A helical minibinder against integration host factor

The binder covered an exposed loop and the adjoining helix of actinobacterial integration host factor, a bacterial DNA-binding protein. The loop offered leucine, proline and methionine, while the helix mixed small alanines with arginines, and more arginines lay nearby. All structures and binding effects described here were computed, not measured.

Target sequence: MPESKEREVENNNLPEMTDEQRKAALERSAEARRERMEFKELVKKGEISLADALDDDRAKRIRVHEFLMCIPGIGKAKADDIMRKLGIAENRRVQGLGCRQREGIIELVAKLK

Starting binder, 68 residues: SEEEEFYEKLLKFLKEIIKDLVKEPGYTEIDFDDLKDFIKEQFGKYGSPEVFEKVFKEGKEFFDKLSQ

Folding the sequences together gives this model.
């Protein structure tokens, strides 16, 4: 008896990577960049409090140095000083801040008033 | 093998995405972690986590060369 043709072709499990999926990835990347830029503008304008900004999901992947420089009155020198005082590594992201470091940022920025 | 074919297809796909991204304003700030998460949502069942880490490491290297 001949074997049934119902044997699955093994290579049919590989996905097609279409132009539509490529365009979706491009749109996703551009959208993520826009959201980050818009969030940083809120911080720069003072439209979100520092405490709320530090807890915002949009801040999580932002480098701490970059985030601090968004705060009105905080330039490179002050951001460097804050990070040194709190033991925050140069490439640390906001999501990687410990509780003490988070509170220290709030306190140090408040002192600069 | 099937995983090796997936790896090569995914790497080629990622490189094409990166080429298009560097044409956009602000290409120096590609969030590869976000892009990796999005790609895993689409294709995560076809390869191991190690394949995705390797592909994205090579993708970052490719981006760095384009940015010289």

The binder's first helix laid Phe6, Leu10 and Phe13 against target Met17, and its second brought aspartates to the target's arginines. Each variant was compared with the template, meaning the best design so far, which was initially this starting binder.

The first variant changed binder Lys9 to Arg, which basically pushed predicted binding nowhere. On the first helix, lysine had hydrogen-bonded to the backbone of target Pro15 and rested on Met17. Arginine lost that bond but touched both Leu14 and Met17, perhaps an even trade.

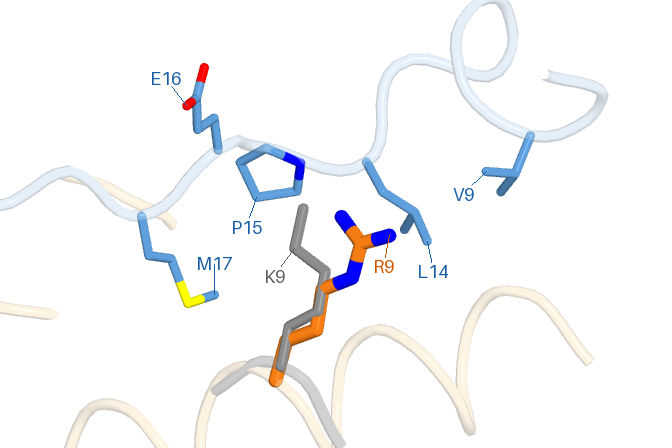
Binder Lys9 to Arg, with the old side chain gray, the new one orange, and target residues including Leu14, Pro15 and Met17 blue. Dashes in these pictures mark polar contacts in a single prediction; only those that persist from model to model count as bonds in the text.

Glu2 to Ser, near the binder's amino terminus, could be thought of as neutral for predicted binding. Both side chains only grazed target Asn13 and Leu14, so little was apparently at stake. Elsewhere, binder Asp37 lost its salt bridge to target Arg61.

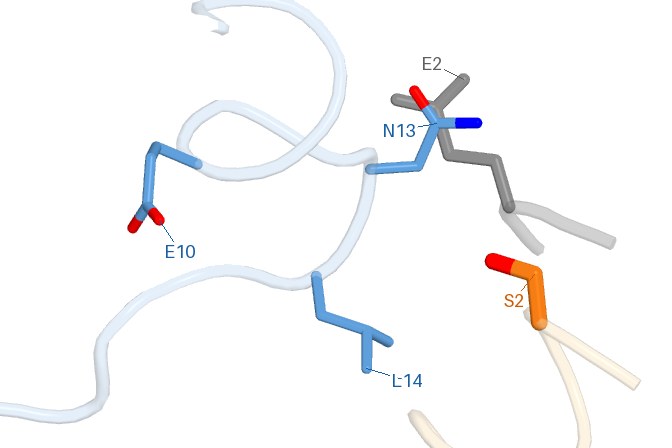
Binder Glu2 to Ser, beside target Glu10, Asn13 and Leu14.

If Glu2 was changed to Leu instead, binding was predicted to be essentially untouched. Leucine did settle against target Asn13 and Leu14, but nonpolar contact at this edge seemed worth little, and the template kept Glu2.

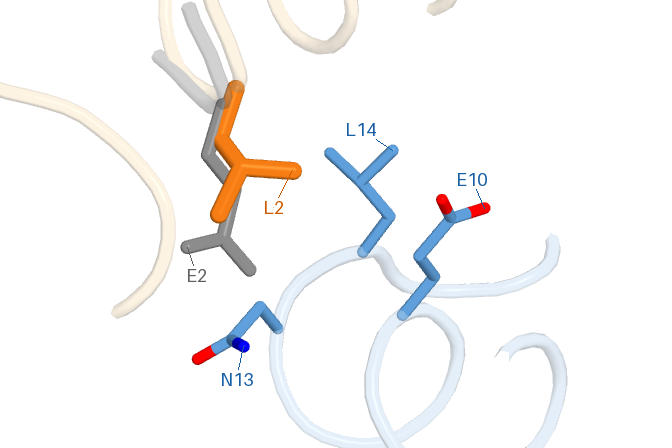
Binder Glu2 to Leu, beside target Glu10, Asn13 and Leu14.

The binder with Phe13 to Ile was expected to bind less avidly than the template. The ring had lain against target Met17, Gln21 and Arg22, where loop meets helix. The variant could not be placed reliably, but a smaller, branched side chain plausibly failed to span that surface.

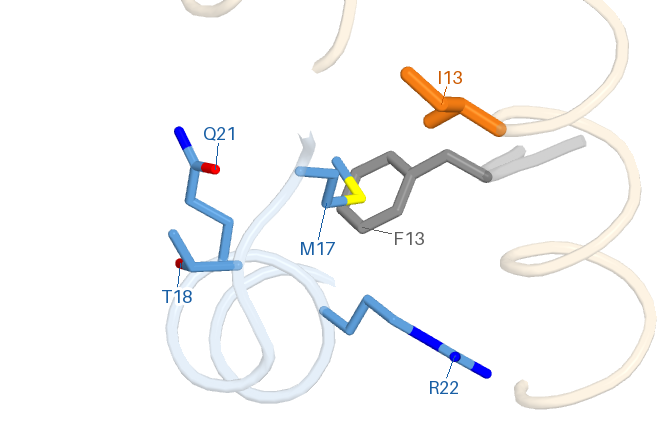
Binder Phe13 to Ile, with target Met17, Gln21 and Arg22.

When it came to Lys9 to His together with Tyr46 to Val, predicted binding got worse. Lys9 had bonded to the backbone of target Pro15, while Tyr46, on the second helix, had covered Asn13 and Pro15. No dependable pose emerged, and either mutation might have loosened the hold on this loop.

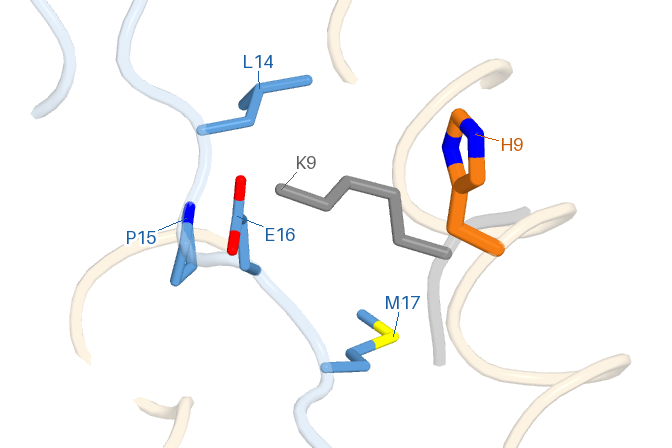
Binder Lys9 to His, near target Leu14, Pro15 and Met17.

Phe13 to Tyr pushed predicted binding downward. It added only a hydroxyl to the ring that had met target Met17, Gln21 and Arg22, yet left the binder's placement uncertain. Burying an unpaired hydroxyl is costly, and together with the isoleucine result this suggested a site sensitive to both shape and polarity.

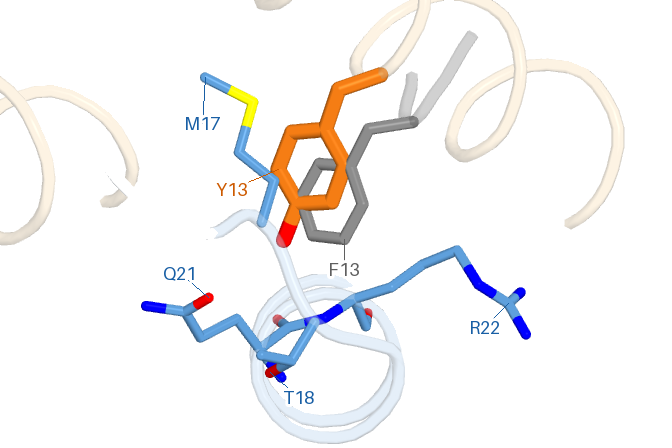
Binder Phe13 to Tyr, with target Met17, Gln21 and Arg22.

Asp31 to Leu, on the second helix, amounted to a neutral mutation for modelled binding. A salt bridge to target Arg36 gave way to packing against Arg33. Binder Asp34 also lost its bridge to target Arg28 while binder Glu29 gained one to Arg63, so the changes may have cancelled.

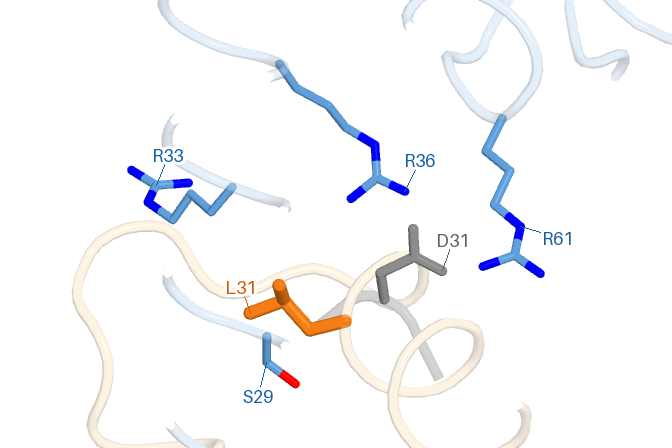
Binder Asp31 to Leu, among target Arg33, Arg36 and Arg61.

If Leu21 to Glu and Ile39 to Lys were combined, predicted binding was severely compromised. Leu21 had leaned on target Leu26 and Ser29, whereas Ile39 scarcely reached Ala25. With no trustworthy pose, one could only infer that the new charges spoiled nonpolar packing, at the interface or within the binder.

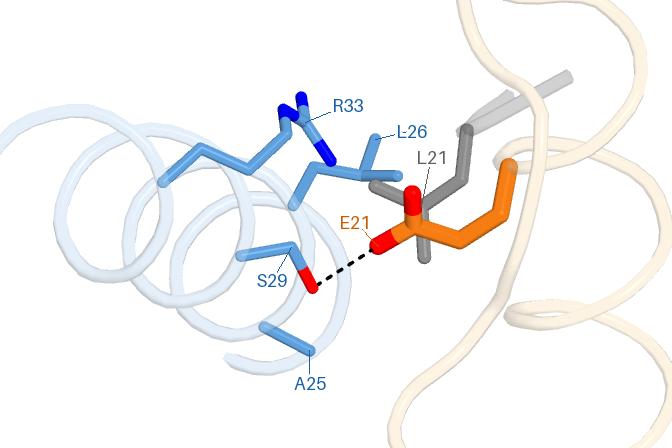
Binder Leu21 to Glu, near target Ala25, Leu26 and Ser29.

The variant with Lys9 to Ile and Asp34 to Gln was expected to bind about as avidly as the template. Ile9 kept target Met17 but lost the backbone bond, and Gln34 exchanged salt bridges to target Arg28 and Arg61 for contact with Ala32. Those polar links therefore looked replaceable.

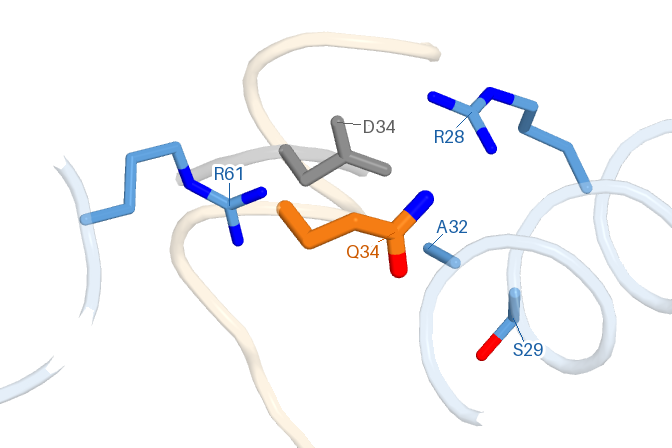
Binder Asp34 to Gln, with target Arg28, Ala32 and Arg61.

As for Phe38 to Tyr with Tyr46 to Trp, predicted binding stayed about where it was. Tyr38 retained the ring's contacts with target Ala24, Ala25 and Arg28 and added a hydrogen bond to the Gln21 backbone. Trp46 held target Pro15 and swapped Asn13 for Leu14. A new hydrogen bond often gains little, because it replaces bonds to water.

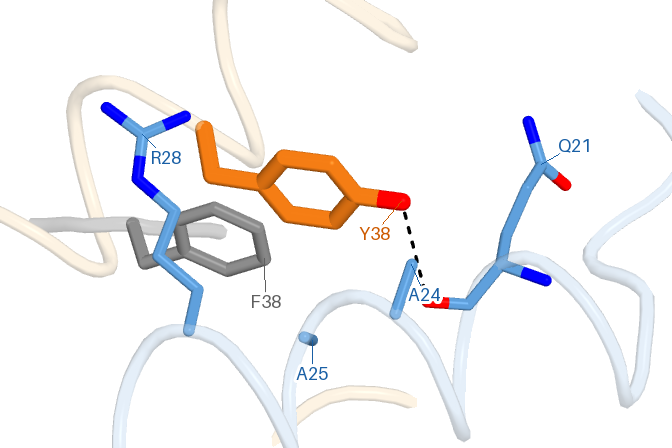
Binder Phe38 to Tyr, with target Gln21, Ala24, Ala25 and Arg28.

Leu10 to Tyr with Pro25 to Asp drove predicted binding down. Leu10 had touched target Met17, while Pro25, in the binder's loop, only brushed Arg33. The new contacts could not be trusted, leaving crowding by tyrosine and an altered loop as possible causes.

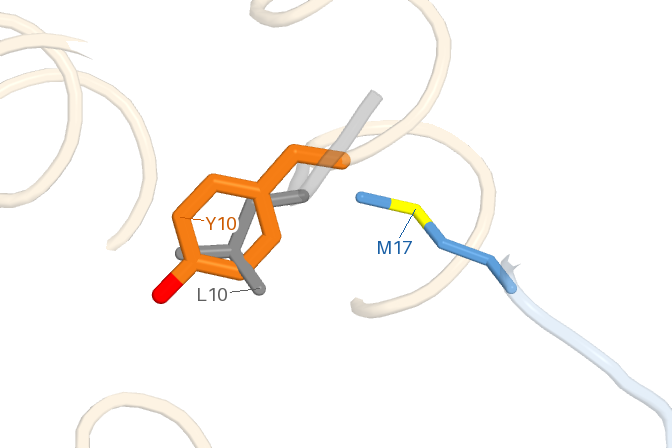
Binder Leu10 to Tyr, beside target Met17.

Lys9 to Leu with Pro25 to Trp was best thought of as neutral for computed binding. Leu9 gave up the backbone bond and lay against target Leu14 and Met17, and Trp25 reached target Leu26 and Ala30. The extra nonpolar contact brought no clear advantage, so the starting binder remained the template.

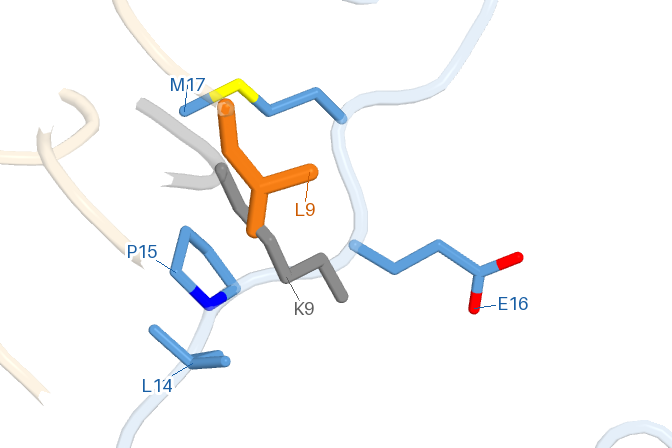
Binder Lys9 to Leu, near target Leu14, Pro15 and Met17.

When Glu16 was changed to Lys on the first helix, predicted binding improved, and this variant became the template. Either residue barely reached target Arg22, so local contacts did not explain the gain. Farther away, binder Glu41 gained a salt bridge to target Arg28 and binder Gln42 a hydrogen bond to Gln21, while binder Leu21 left Ser29, possibly reflecting a small shift in seating.

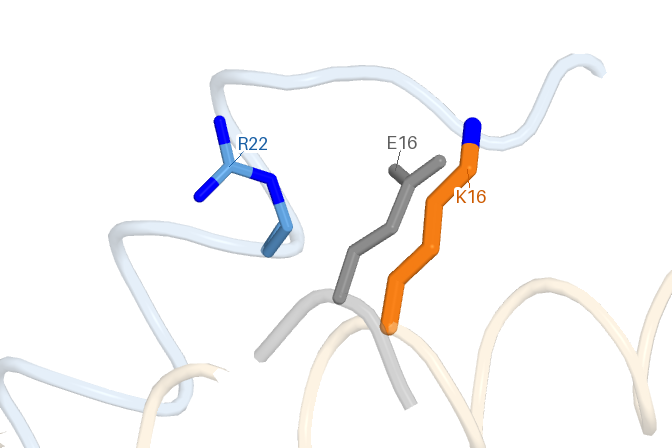
Binder Glu16 to Lys, beside target Arg22.

With Glu29 to Asp and Asp34 to Val, the binder was expected to bind about as avidly as the new Lys16 template. In that template, Glu29 bridged to target Arg63, and Asp34 bridged to Arg28 and touched Arg61. Asp29 found no lasting partner, while Val34 rested on target Arg28 and Ala32. The pair was not carried forward.

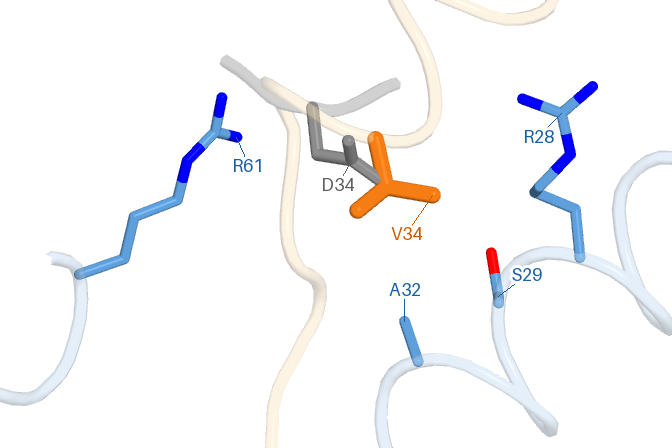
Binder Asp34 to Val, with target Arg28, Ala32 and Arg61.

When it came to Glu29 to Asp alone, predicted binding got worse. The shorter side chain traded target Arg63 for bridges to Arg36 and Lys40, but sat near the like-charged Glu66, and binder Asp34 lost its bridge to target Arg28. Comparison with the previous variant suggested that Val34 had offset a cost of Asp29.

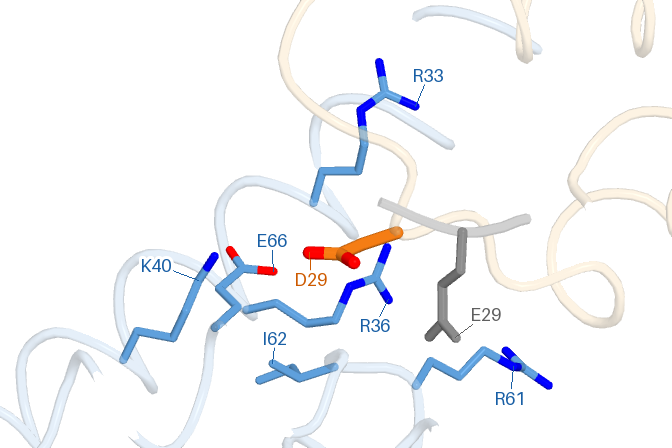
Binder Glu29 to Asp, with the old binder laid onto the new pose, near target Arg36, Lys40 and Glu66.

Lys9 to Phe with Asp20 to Ile pushed predicted binding sharply downward and left no reliable pose. Asp20 had formed a salt bridge with target Arg22 and touched Leu26. Since other variants had tolerated losing the Lys9 backbone bond, the missing bridge was a reasonable suspect, although a bulky ring at position 9 could also have been responsible.

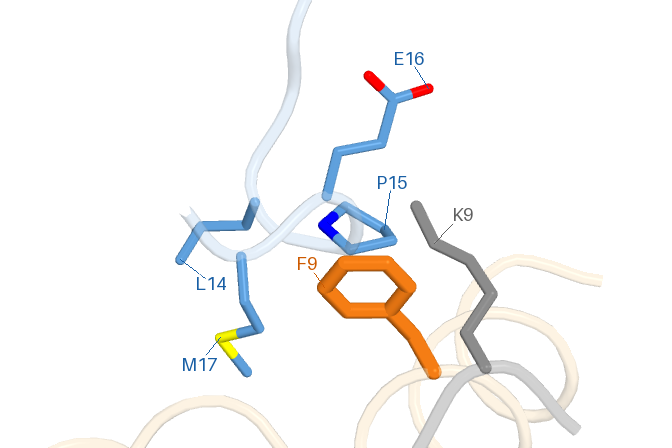
Binder Lys9 to Phe, near target Leu14, Pro15 and Met17.

Glu5 to Arg counted as neutral for predicted binding. Glutamate had rested on target Leu14, which arginine only skimmed, and binder Glu2 lost its contact there too. This end of the first helix again seemed permissive.

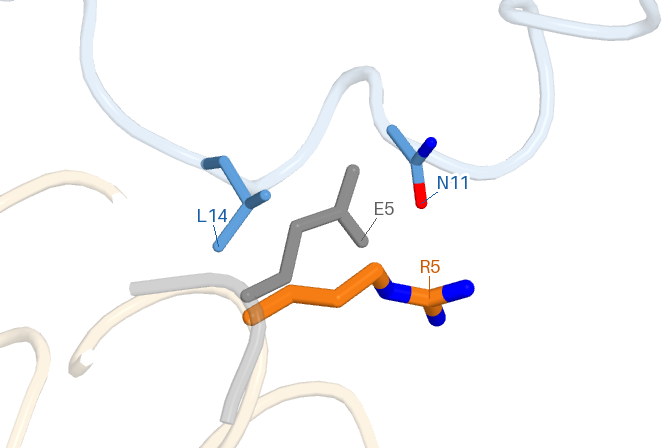
Binder Glu5 to Arg, beside target Asn11 and Leu14.

When Asp34 to Val and Leu35 to Val were made together, predicted binding improved greatly, and both were kept. Val34 gave up the salt bridge to target Arg28 and nestled against Arg28, Ser29 and Ala32, while position 35 remained only marginally in contact. Binder Ile30 gained packing against target Arg36 and Arg61, and binder Ile17 replaced Leu21 on target Leu26. Valine plausibly suited the alanine and the nonpolar stem of arginine, but Val35 was never tried alone and may have helped the helices settle, so the credit belonged to the pair.

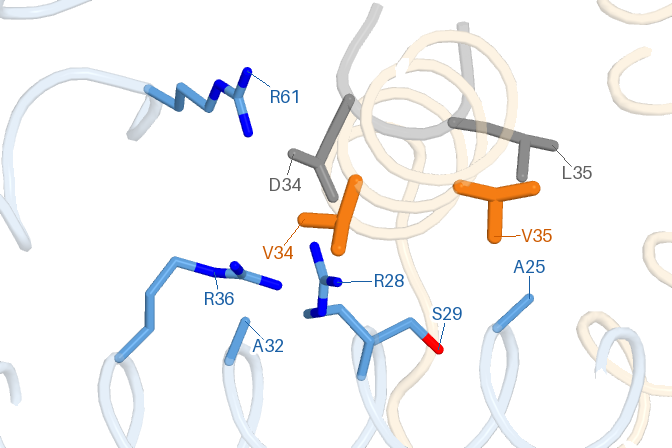
Binder Asp34 to Val and Leu35 to Val, with target Ala25, Arg28, Ser29 and Ala32.

This variant was the best overall. It carried Glu16 to Lys, Asp34 to Val and Leu35 to Val, had a confidently modelled interface, and was predicted to bind far better than the starting binder.

Final binder: SEEEEFYEKLLKFLKKIIKDLVKEPGYTEIDFDVVKDFIKEQFGKYGSPEVFEKVFKEGKEFFDKLSQ

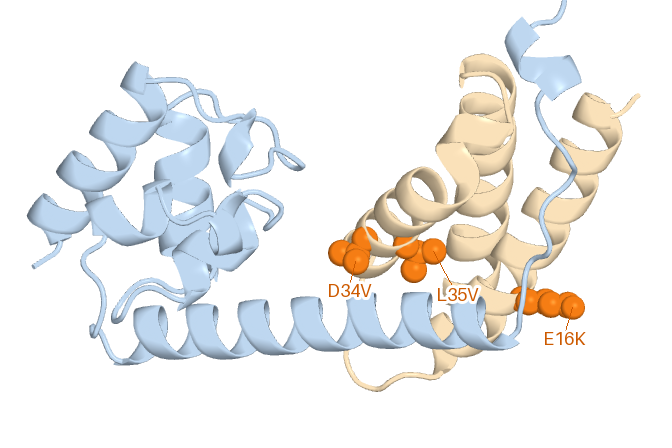
The whole final complex, with the target pale blue, the binder pale orange, and side chains that differ from the start as orange spheres.

The predictions favored a nonpolar grip on the target's loop and helix, bordered by acidic side chains. Binder Phe6, Leu10, Phe13 and Phe43 gathered around target Met17, with phenylalanine preferred over isoleucine or tyrosine at position 13. Aromatic residues at binder positions 38 and 46 covered the target's alanines and Pro15. Among the salt bridges, binder Asp20 met target Arg22, Glu41 met Arg28, and Glu29, preferred over the shorter aspartate, met Arg63. Lysine at 16 and paired valines at 34 and 35 were also favored, whereas positions 2 and 5 mattered little.

Beyond replacing Phe13 or shortening Glu29 alone, the predictions argued against charging Leu21 and Ile39 together, and against the combinations that enlarged Leu10, shrank Tyr46 or removed Asp20. They did not call for an acid beside every target arginine, since at position 34 a small nonpolar side chain served in the best design.